Q: This site mixes exposed hydrophobic side chains and backbone groups with acidic and basic neighbours. How does a binder cover the greasy parts while satisfying the polar ones? The target is tRNA(Phe) 7-((3-amino-3-carboxypropyl)-4-demethylwyosine(37)-N(4))-methyltransferase from the DPANN group.

Target: MKKDKSPQGFIDEDIKHLLDLINSAGGYETTSSCSGRITLLNRQGKKETEWLFKSHYAVKASEVWDALQKTEGKVWFMQEPVIIHVRCDSIEKAETLLEIARAVGMKHSGIVTLGNEPVLEIRGSERVETIVEKSAVSREYVEMLVAEANEKLLRTKEKVKKLEDAVKSMEKA

Starting 82-residue minibinder: QTYRLRARFDSDGYLYVEFKEEDDDGYYRRKFKITLSQLEELVRYYRRSSRSTRVAILFDQLIKHFGFKDAEDVLDYFRRNR

Predicted structure:
Amino acid sequence: MKKDKSPQGFIDEDIKHLLDLINSAGGYETTSSCSGRITLLNRQGKKETEWLFKSHYAVKASEVWDALQKTEGKVWFMQEPVIIHVRCDSIEKAETLLEIARAVGMKHSGIVTLGNEPVLEIRGSERVETIVEKSAVSREYVEMLVAEANEKLLRTKEKVKKLEDAVKSMEKA
Amino acid sequence: QTYRLRARFDSDGYLYVEFKEEDDDGYYRRKFKITLSQLEELVRYYRRSSRSTRVAILFDQLIKHFGFKDAEDVLDYFRRNR
């Protein structure tokens, strides 16, 4: 198995089992992955990004609130979907895994590179992306936002587990 | 669920395809830069595939976009205009 090209260079433990199943199914190689996350970003210019908060798990609103209070200016609150890139040995292999991914609810999945070794993107549909500023939002608003993001992250993890089960069934067929 | 496609052959020798899917959560766009060899393989897949696969649907839309009768016409056009 080749090294995952995620930003951290390491496979997120939360999706490692899924990646192992895909890589063992024959005709697939995962090339990058992210298990989904909740982040708070401060962007002051085009390339000036500061990571204030990042979690691959449900978070407490107080943690997000406290991080927000320590910054100035425009801040982005994001809950991001699971994203996995898979190199496939054939278009047939890519379509097979694509149909499985979409069937378990990862409907935004698709083939992103065509050819004799196509690349499939498995992509969840749960996301939140909004601007927050500490002077413009209440603690109560942040509590609602975090609760929604946590629910979406949970649904993402449930779909990952369904995909694990479906890939196992694909191997035994 | 709906599909839309735009495509063009360019003087650089590539077929550029933008394929859009729309569902309850919005729409998602996929862009391809396709060489002749990739198109030949796509045609081979299309000939043997179920017309319900996503790649077959993309190729059906491609044929329709150019107003051609079949997949061979898309290949012939690419070859003549490359």

A: Initially, the binder's third strand lies against target H108, G110, V112 and L114. Its first helix meets target I91, E92 and L114 through N116, and its second reaches target E95, L98 and R102. All structures and binding effects here are computed estimates, untested by experiment.

Q: Each mutant is made from the best design so far, the baseline, and compared with it. Gain, loss or no change from D25S?

A: A predicted gain, making this the baseline. Loop residue D25 rests against target H108, whereas serine has no lasting contact. Removing a charge may help, but the contacts don't explain it.

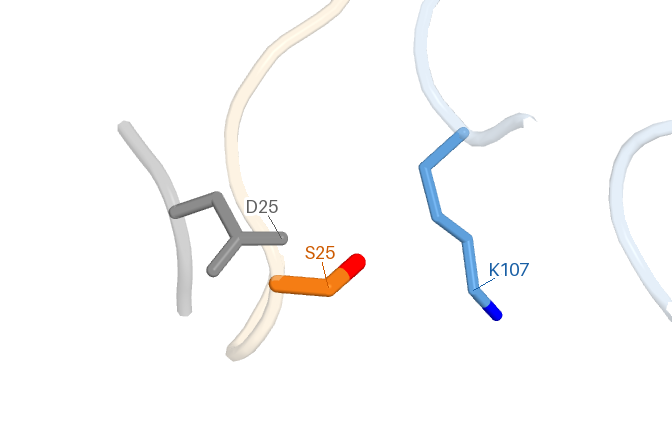
D25S near target K107, with the old side chain gray, the new one orange and target residues blue. Throughout, dashed lines are the polar contacts of just the one model drawn; only those that persist from model to model count as bonds in the text.

Q: With D23Y and Y45S, does the binder become less sticky?

A: Yes, far less in the prediction, with no reliable bound arrangement. Strand residue D23 has no steady contact in this baseline, but helical Y45 covers target I91 and E92. Serine probably leaves that patch bare, though either mutation could be responsible.

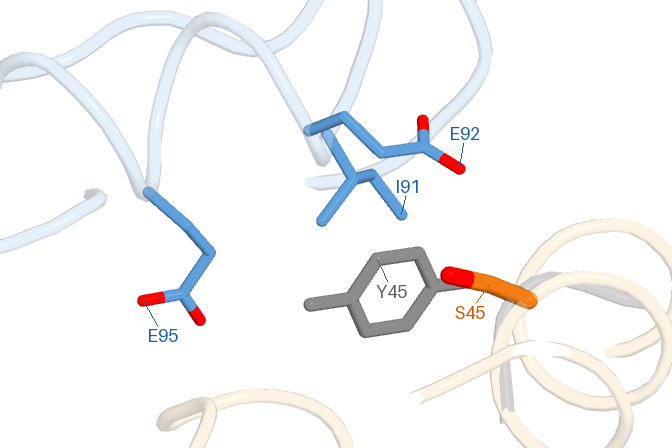
Y45S beside target I91, E92 and E95.

Q: Is combining R30L, E41S and R54M favourable?

A: No, it is predicted to be strongly unfavourable, leaving the binder's placement uncertain. Strand residue R30 hydrogen-bonds to the target's H108 backbone and pairs with target E121, which leucine's side chain cannot do. Helical E41 and R54 also touch the target, so the cause is unresolved.

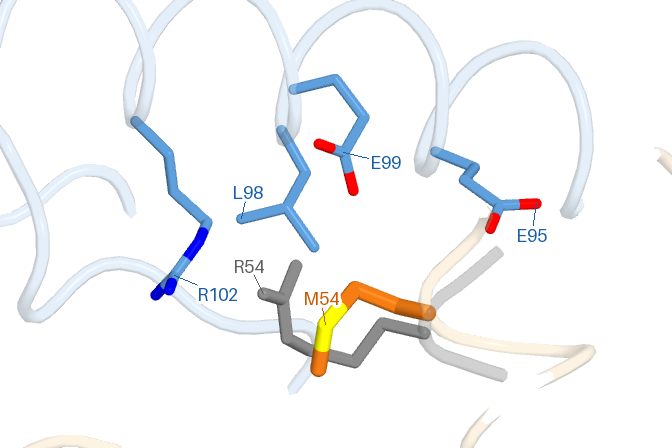
R54M beside target E95, L98, E99 and R102.

Q: Is the S25L, L42W, R48Y mutant a better binder than the baseline?

A: No, it is modelled as far poorer, without a dependable pose. S25 has no steady partner. In the first helix, tyrosine cannot keep R48's salt bridge to target E92, and tryptophan may be too bulky where L42 grazes target I91 and L114.

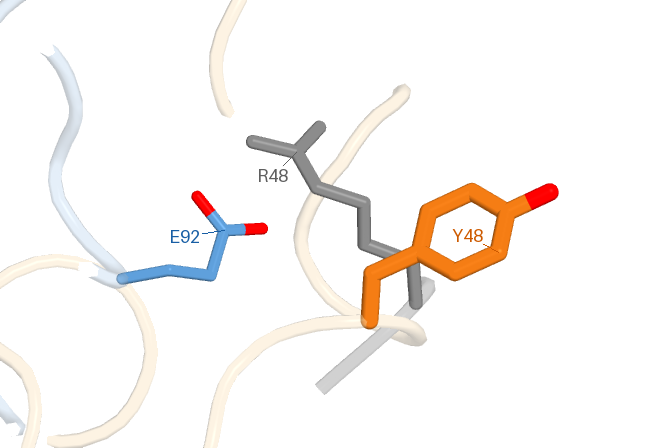
R48Y beside target E92.

Q: Gain, loss or no change from R54P?

A: A predicted loss. In the second helix, R54's backbone hydrogen-bonds to target E95. Proline touches target E95 and L98 but lacks the amide hydrogen for that bond, a plausible cause. Binder R30 also ends up near the similarly charged target R102.

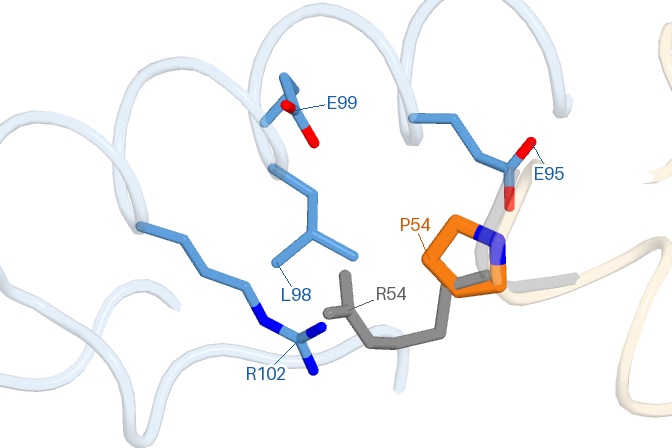
R54P beside target E95, L98, E99 and R102.

Q: Do E41L and L42I make the binder less sticky?

A: Yes, much less, by prediction. E41 lies against target G115, and L42 skims target I91 and L114. Losing a charge or adding a beta-branched residue might disturb this helix, but the new contacts are too uncertain to tell.

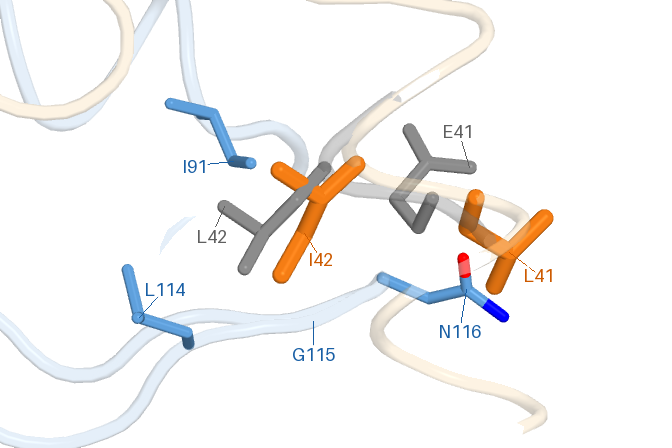
E41L and L42I beside target I91, L114, G115 and N116.

Q: Is E21D with Y45L a favourable change?

A: No, it is computed to be very unfavourable, with no clear docking position. Strand residue E21 forms a salt bridge with target R102, which the shorter aspartate may not reach. Leucine stays hydrophobic but lacks the broad ring that Y45 lays over target I91 and E92.

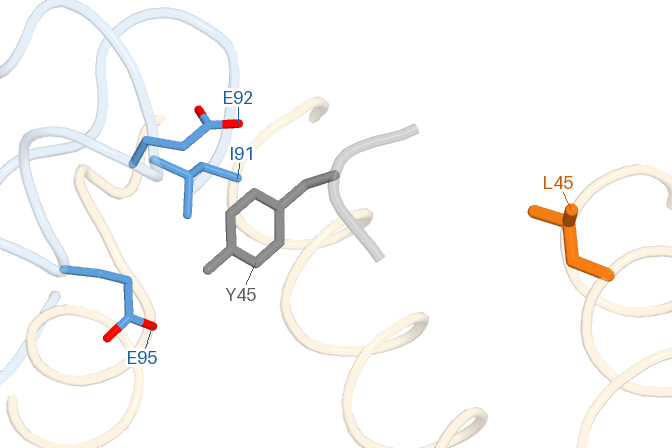
Y45L beside target I91, E92 and E95.

Q: Does the Y45M, R48E mutant bind better than the baseline?

A: No, it is expected to bind far worse, and its pose is unresolved. Besides removing the ring at 45, it turns the positive partner of target E92 into a negative neighbour, probably replacing attraction with repulsion.

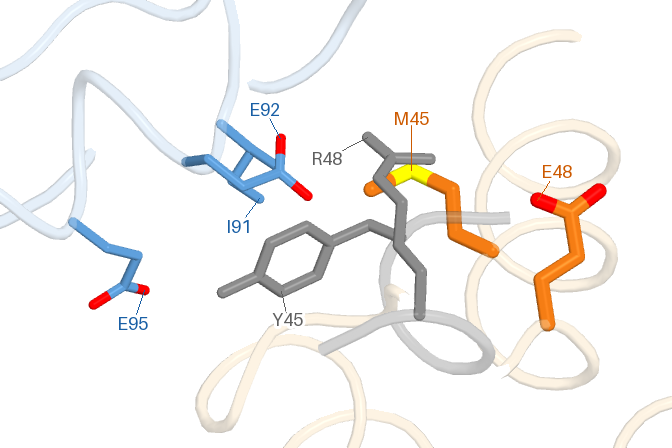
Y45M and R48E beside target I91, E92 and E95.

Q: Gain, loss or no change from R30W with Y45K?

A: A large predicted loss, with no trustworthy placement. Tryptophan cannot reproduce R30's salt bridge to target E121, and lysine would bring a charge near hydrophobic target I91. Either could hurt.

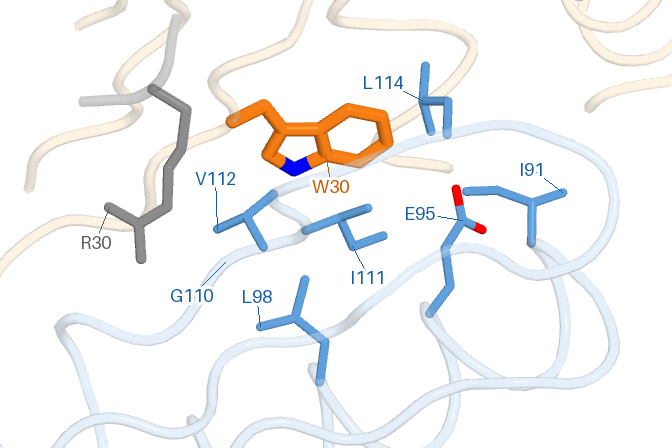
R30W among target I91, E95, L98, G110, I111, V112 and L114.

Q: Is the binder less sticky with L42P, Y45F and R48E?

A: Yes, predicted binding falls steeply and the pose becomes doubtful. Proline may kink the first helix, and glutamate may repel target E92. Phenylalanine keeps Y45's ring, but in this company it reveals little about the missing hydroxyl.

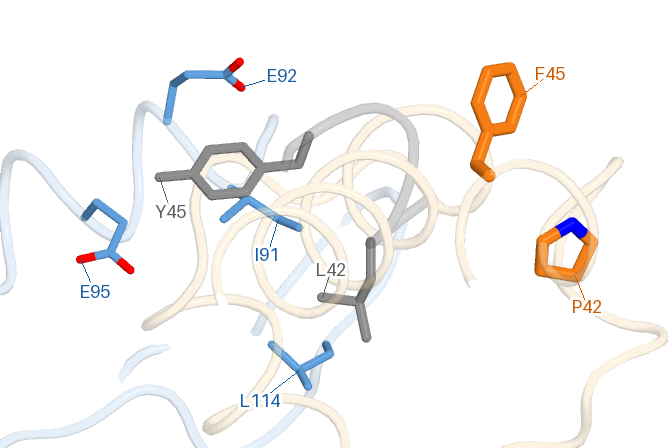
Y45F and L42P beside target I91, E92, E95 and L114.

Q: Is E41S alone favourable?

A: No, it is modelled as highly unfavourable, with no settled pose. Serine may be too short to replace E41's contact with target G115, or may support the helix less well. That modest contact hardly explains so large a drop, but this mutation could account for the earlier loss with R30L and R54M.

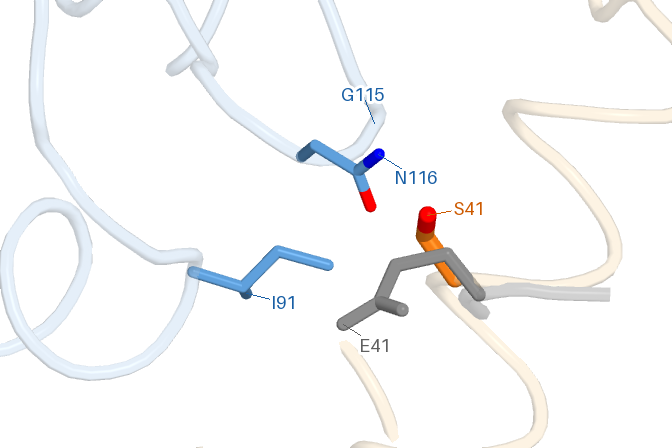
E41S beside target I91, G115 and N116.

Q: Is the L5V, F32Y mutant a better binder?

A: Yes, it is predicted to be better and becomes the baseline. Position 5, in the first strand, has no steady target contact either way. In the third strand, F32 sits against target I111, V112 and L114. Tyrosine still covers the latter two and adds a hydrogen bond to the I111 backbone. That bond is a likely contributor, though L5V may matter too. Elsewhere, binder R30 gains contact with target G110, and binder R54 loses target L98.

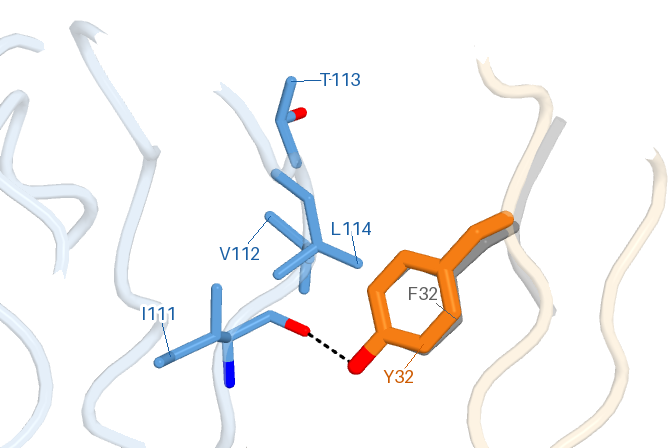
F32Y beside target I111, V112, T113 and L114.

Q: Gain, loss or no change from H65E?

A: A large computed loss, leaving no reliable pose. H65, in the second helix, has no stable target partner, so contacts offer no explanation. The added negative charge might upset the binder's own fold.

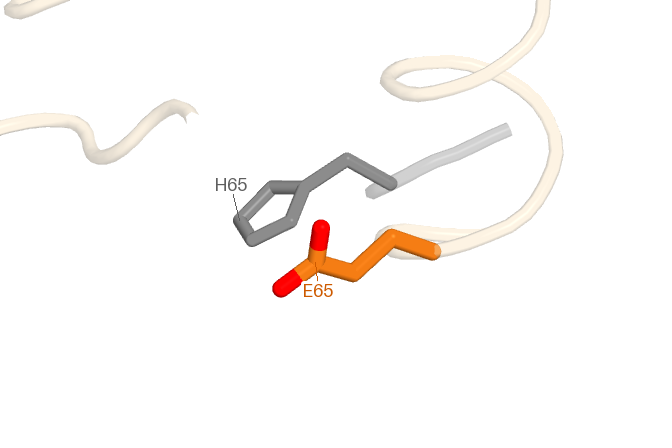
H65E, with no target residue close enough to draw.

Q: Does F78L make the binder less sticky?

A: Yes, far less in the model, which cannot place it securely. F78, in the third helix, also lacks steady target contact. Its ring may support the binder's internal packing.

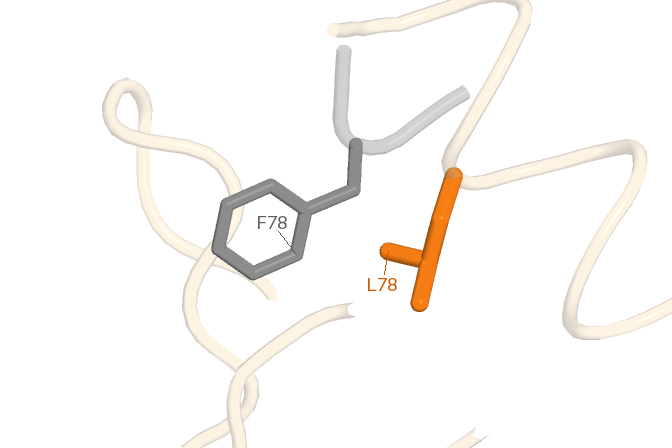
F78L, with no target residue close enough to draw.

Q: Is Y32F with I34V favourable?

A: No, the prediction is strongly unfavourable and the docking uncertain. Phenylalanine lacks the hydroxyl for bonding to the target's I111 backbone, while valine shortens a strand residue that only brushes target L114. The lost bond is a suspect, but is not isolated.

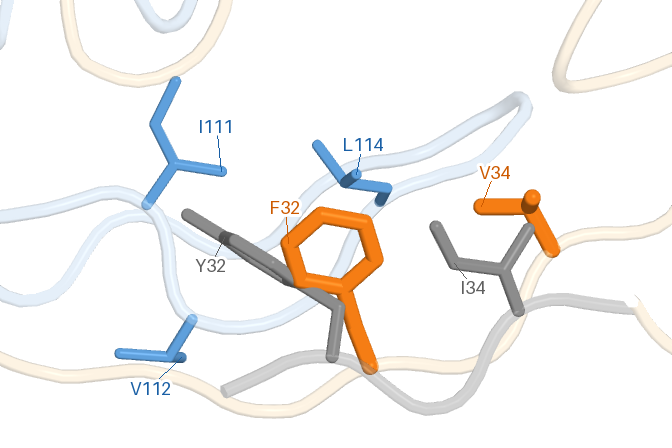
Y32F and I34V beside target I111, V112 and L114.

Q: Does the Y32M, Q38R, E41Y mutant beat the baseline?

A: No, its predicted binding is far poorer, with no convincing pose. Y32 and helical Q38 hydrogen-bond to the target backbone at I111 and L114 respectively, and E41 meets target G115 and N116. Methionine cannot supply the hydroxyl, and the two larger residues may crowd the target loop.

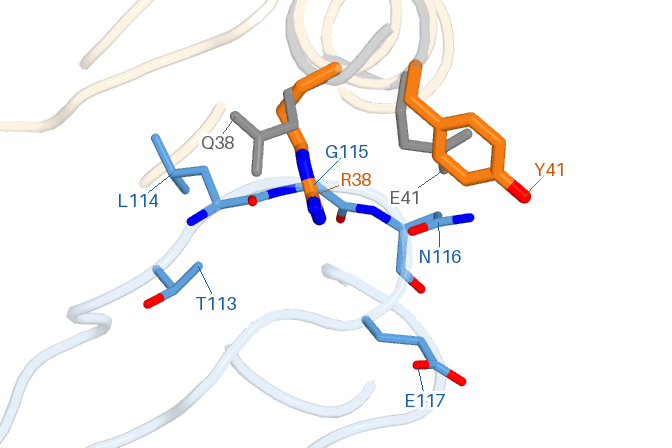
Q38R and E41Y beside target T113, L114, G115, N116 and E117.

Q: Gain, loss or no change from I34V, L42V and R54Q?

A: A large predicted gain, and all three enter the baseline. Both valines keep their predecessors' contacts with target L114. R54 pairs with target E99 but sits near positive target R102. Glutamine gives up both, keeps the backbone bond to target E95, touches target L98 and hydrogen-bonds to the target's I111 backbone. Binder Y28 loses contact with target G110.

Less repulsion and the new bond plausibly help, though the valines may contribute. I34V is tolerated here, which adds to the suspicion of Y32F earlier.

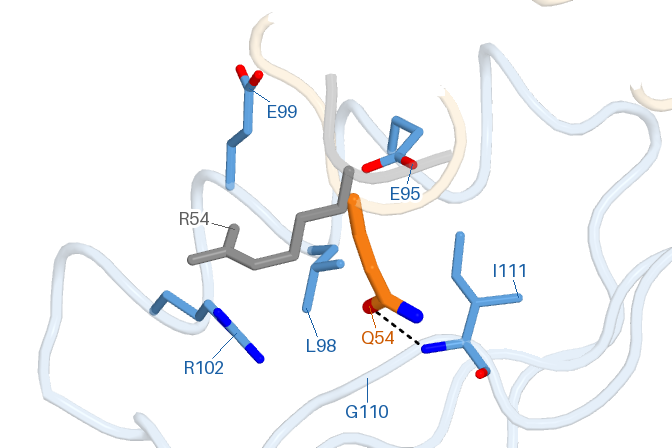
R54Q among target E95, L98, E99, R102, G110 and I111.

Q: Which design is best overall?

A: The one carrying L5V, D25S, F32Y, I34V, L42V and R54Q. It is predicted to bind far better than the start, with a confidently modelled interface.

Final sequence: QTYRVRARFDSDGYLYVEFKEEDDSGYYRRKYKVTLSQLEEVVRYYRRSSRSTQVAILFDQLIKHFGFKDAEDVLDYFRRNR

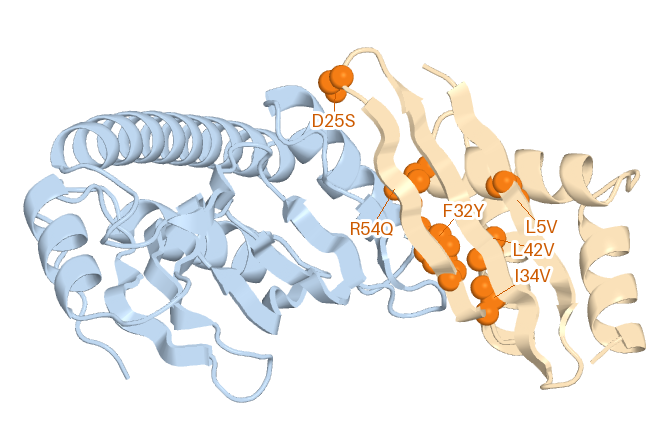
The final complex, with the target pale blue, the binder pale orange and side chains that differ from the start as orange spheres.

Q: What does this target want from a binder?

A: The predictions favour hydrophobic cover combined with hydrogen bonds to the target backbone. Tyrosine at binder position 32 offers both, while R30, Q38 and a neutral Q54 bond along the same target stretch, H108 to L114. Aromatic Y45 and compact V55 cover target I91, and valine suffices at 34 and 42. Acidic E21 and basic R48 complement target R102 and E92. Most of these preferences rest on modelled contacts and combined mutations.

Single mutations give firmer predictions: prefer serine to aspartate at 25, keep glutamate over serine at 41, and avoid proline at 54, where the backbone bonds to target E95. They also favour retaining H65 and F78, although neither steadily touches the target.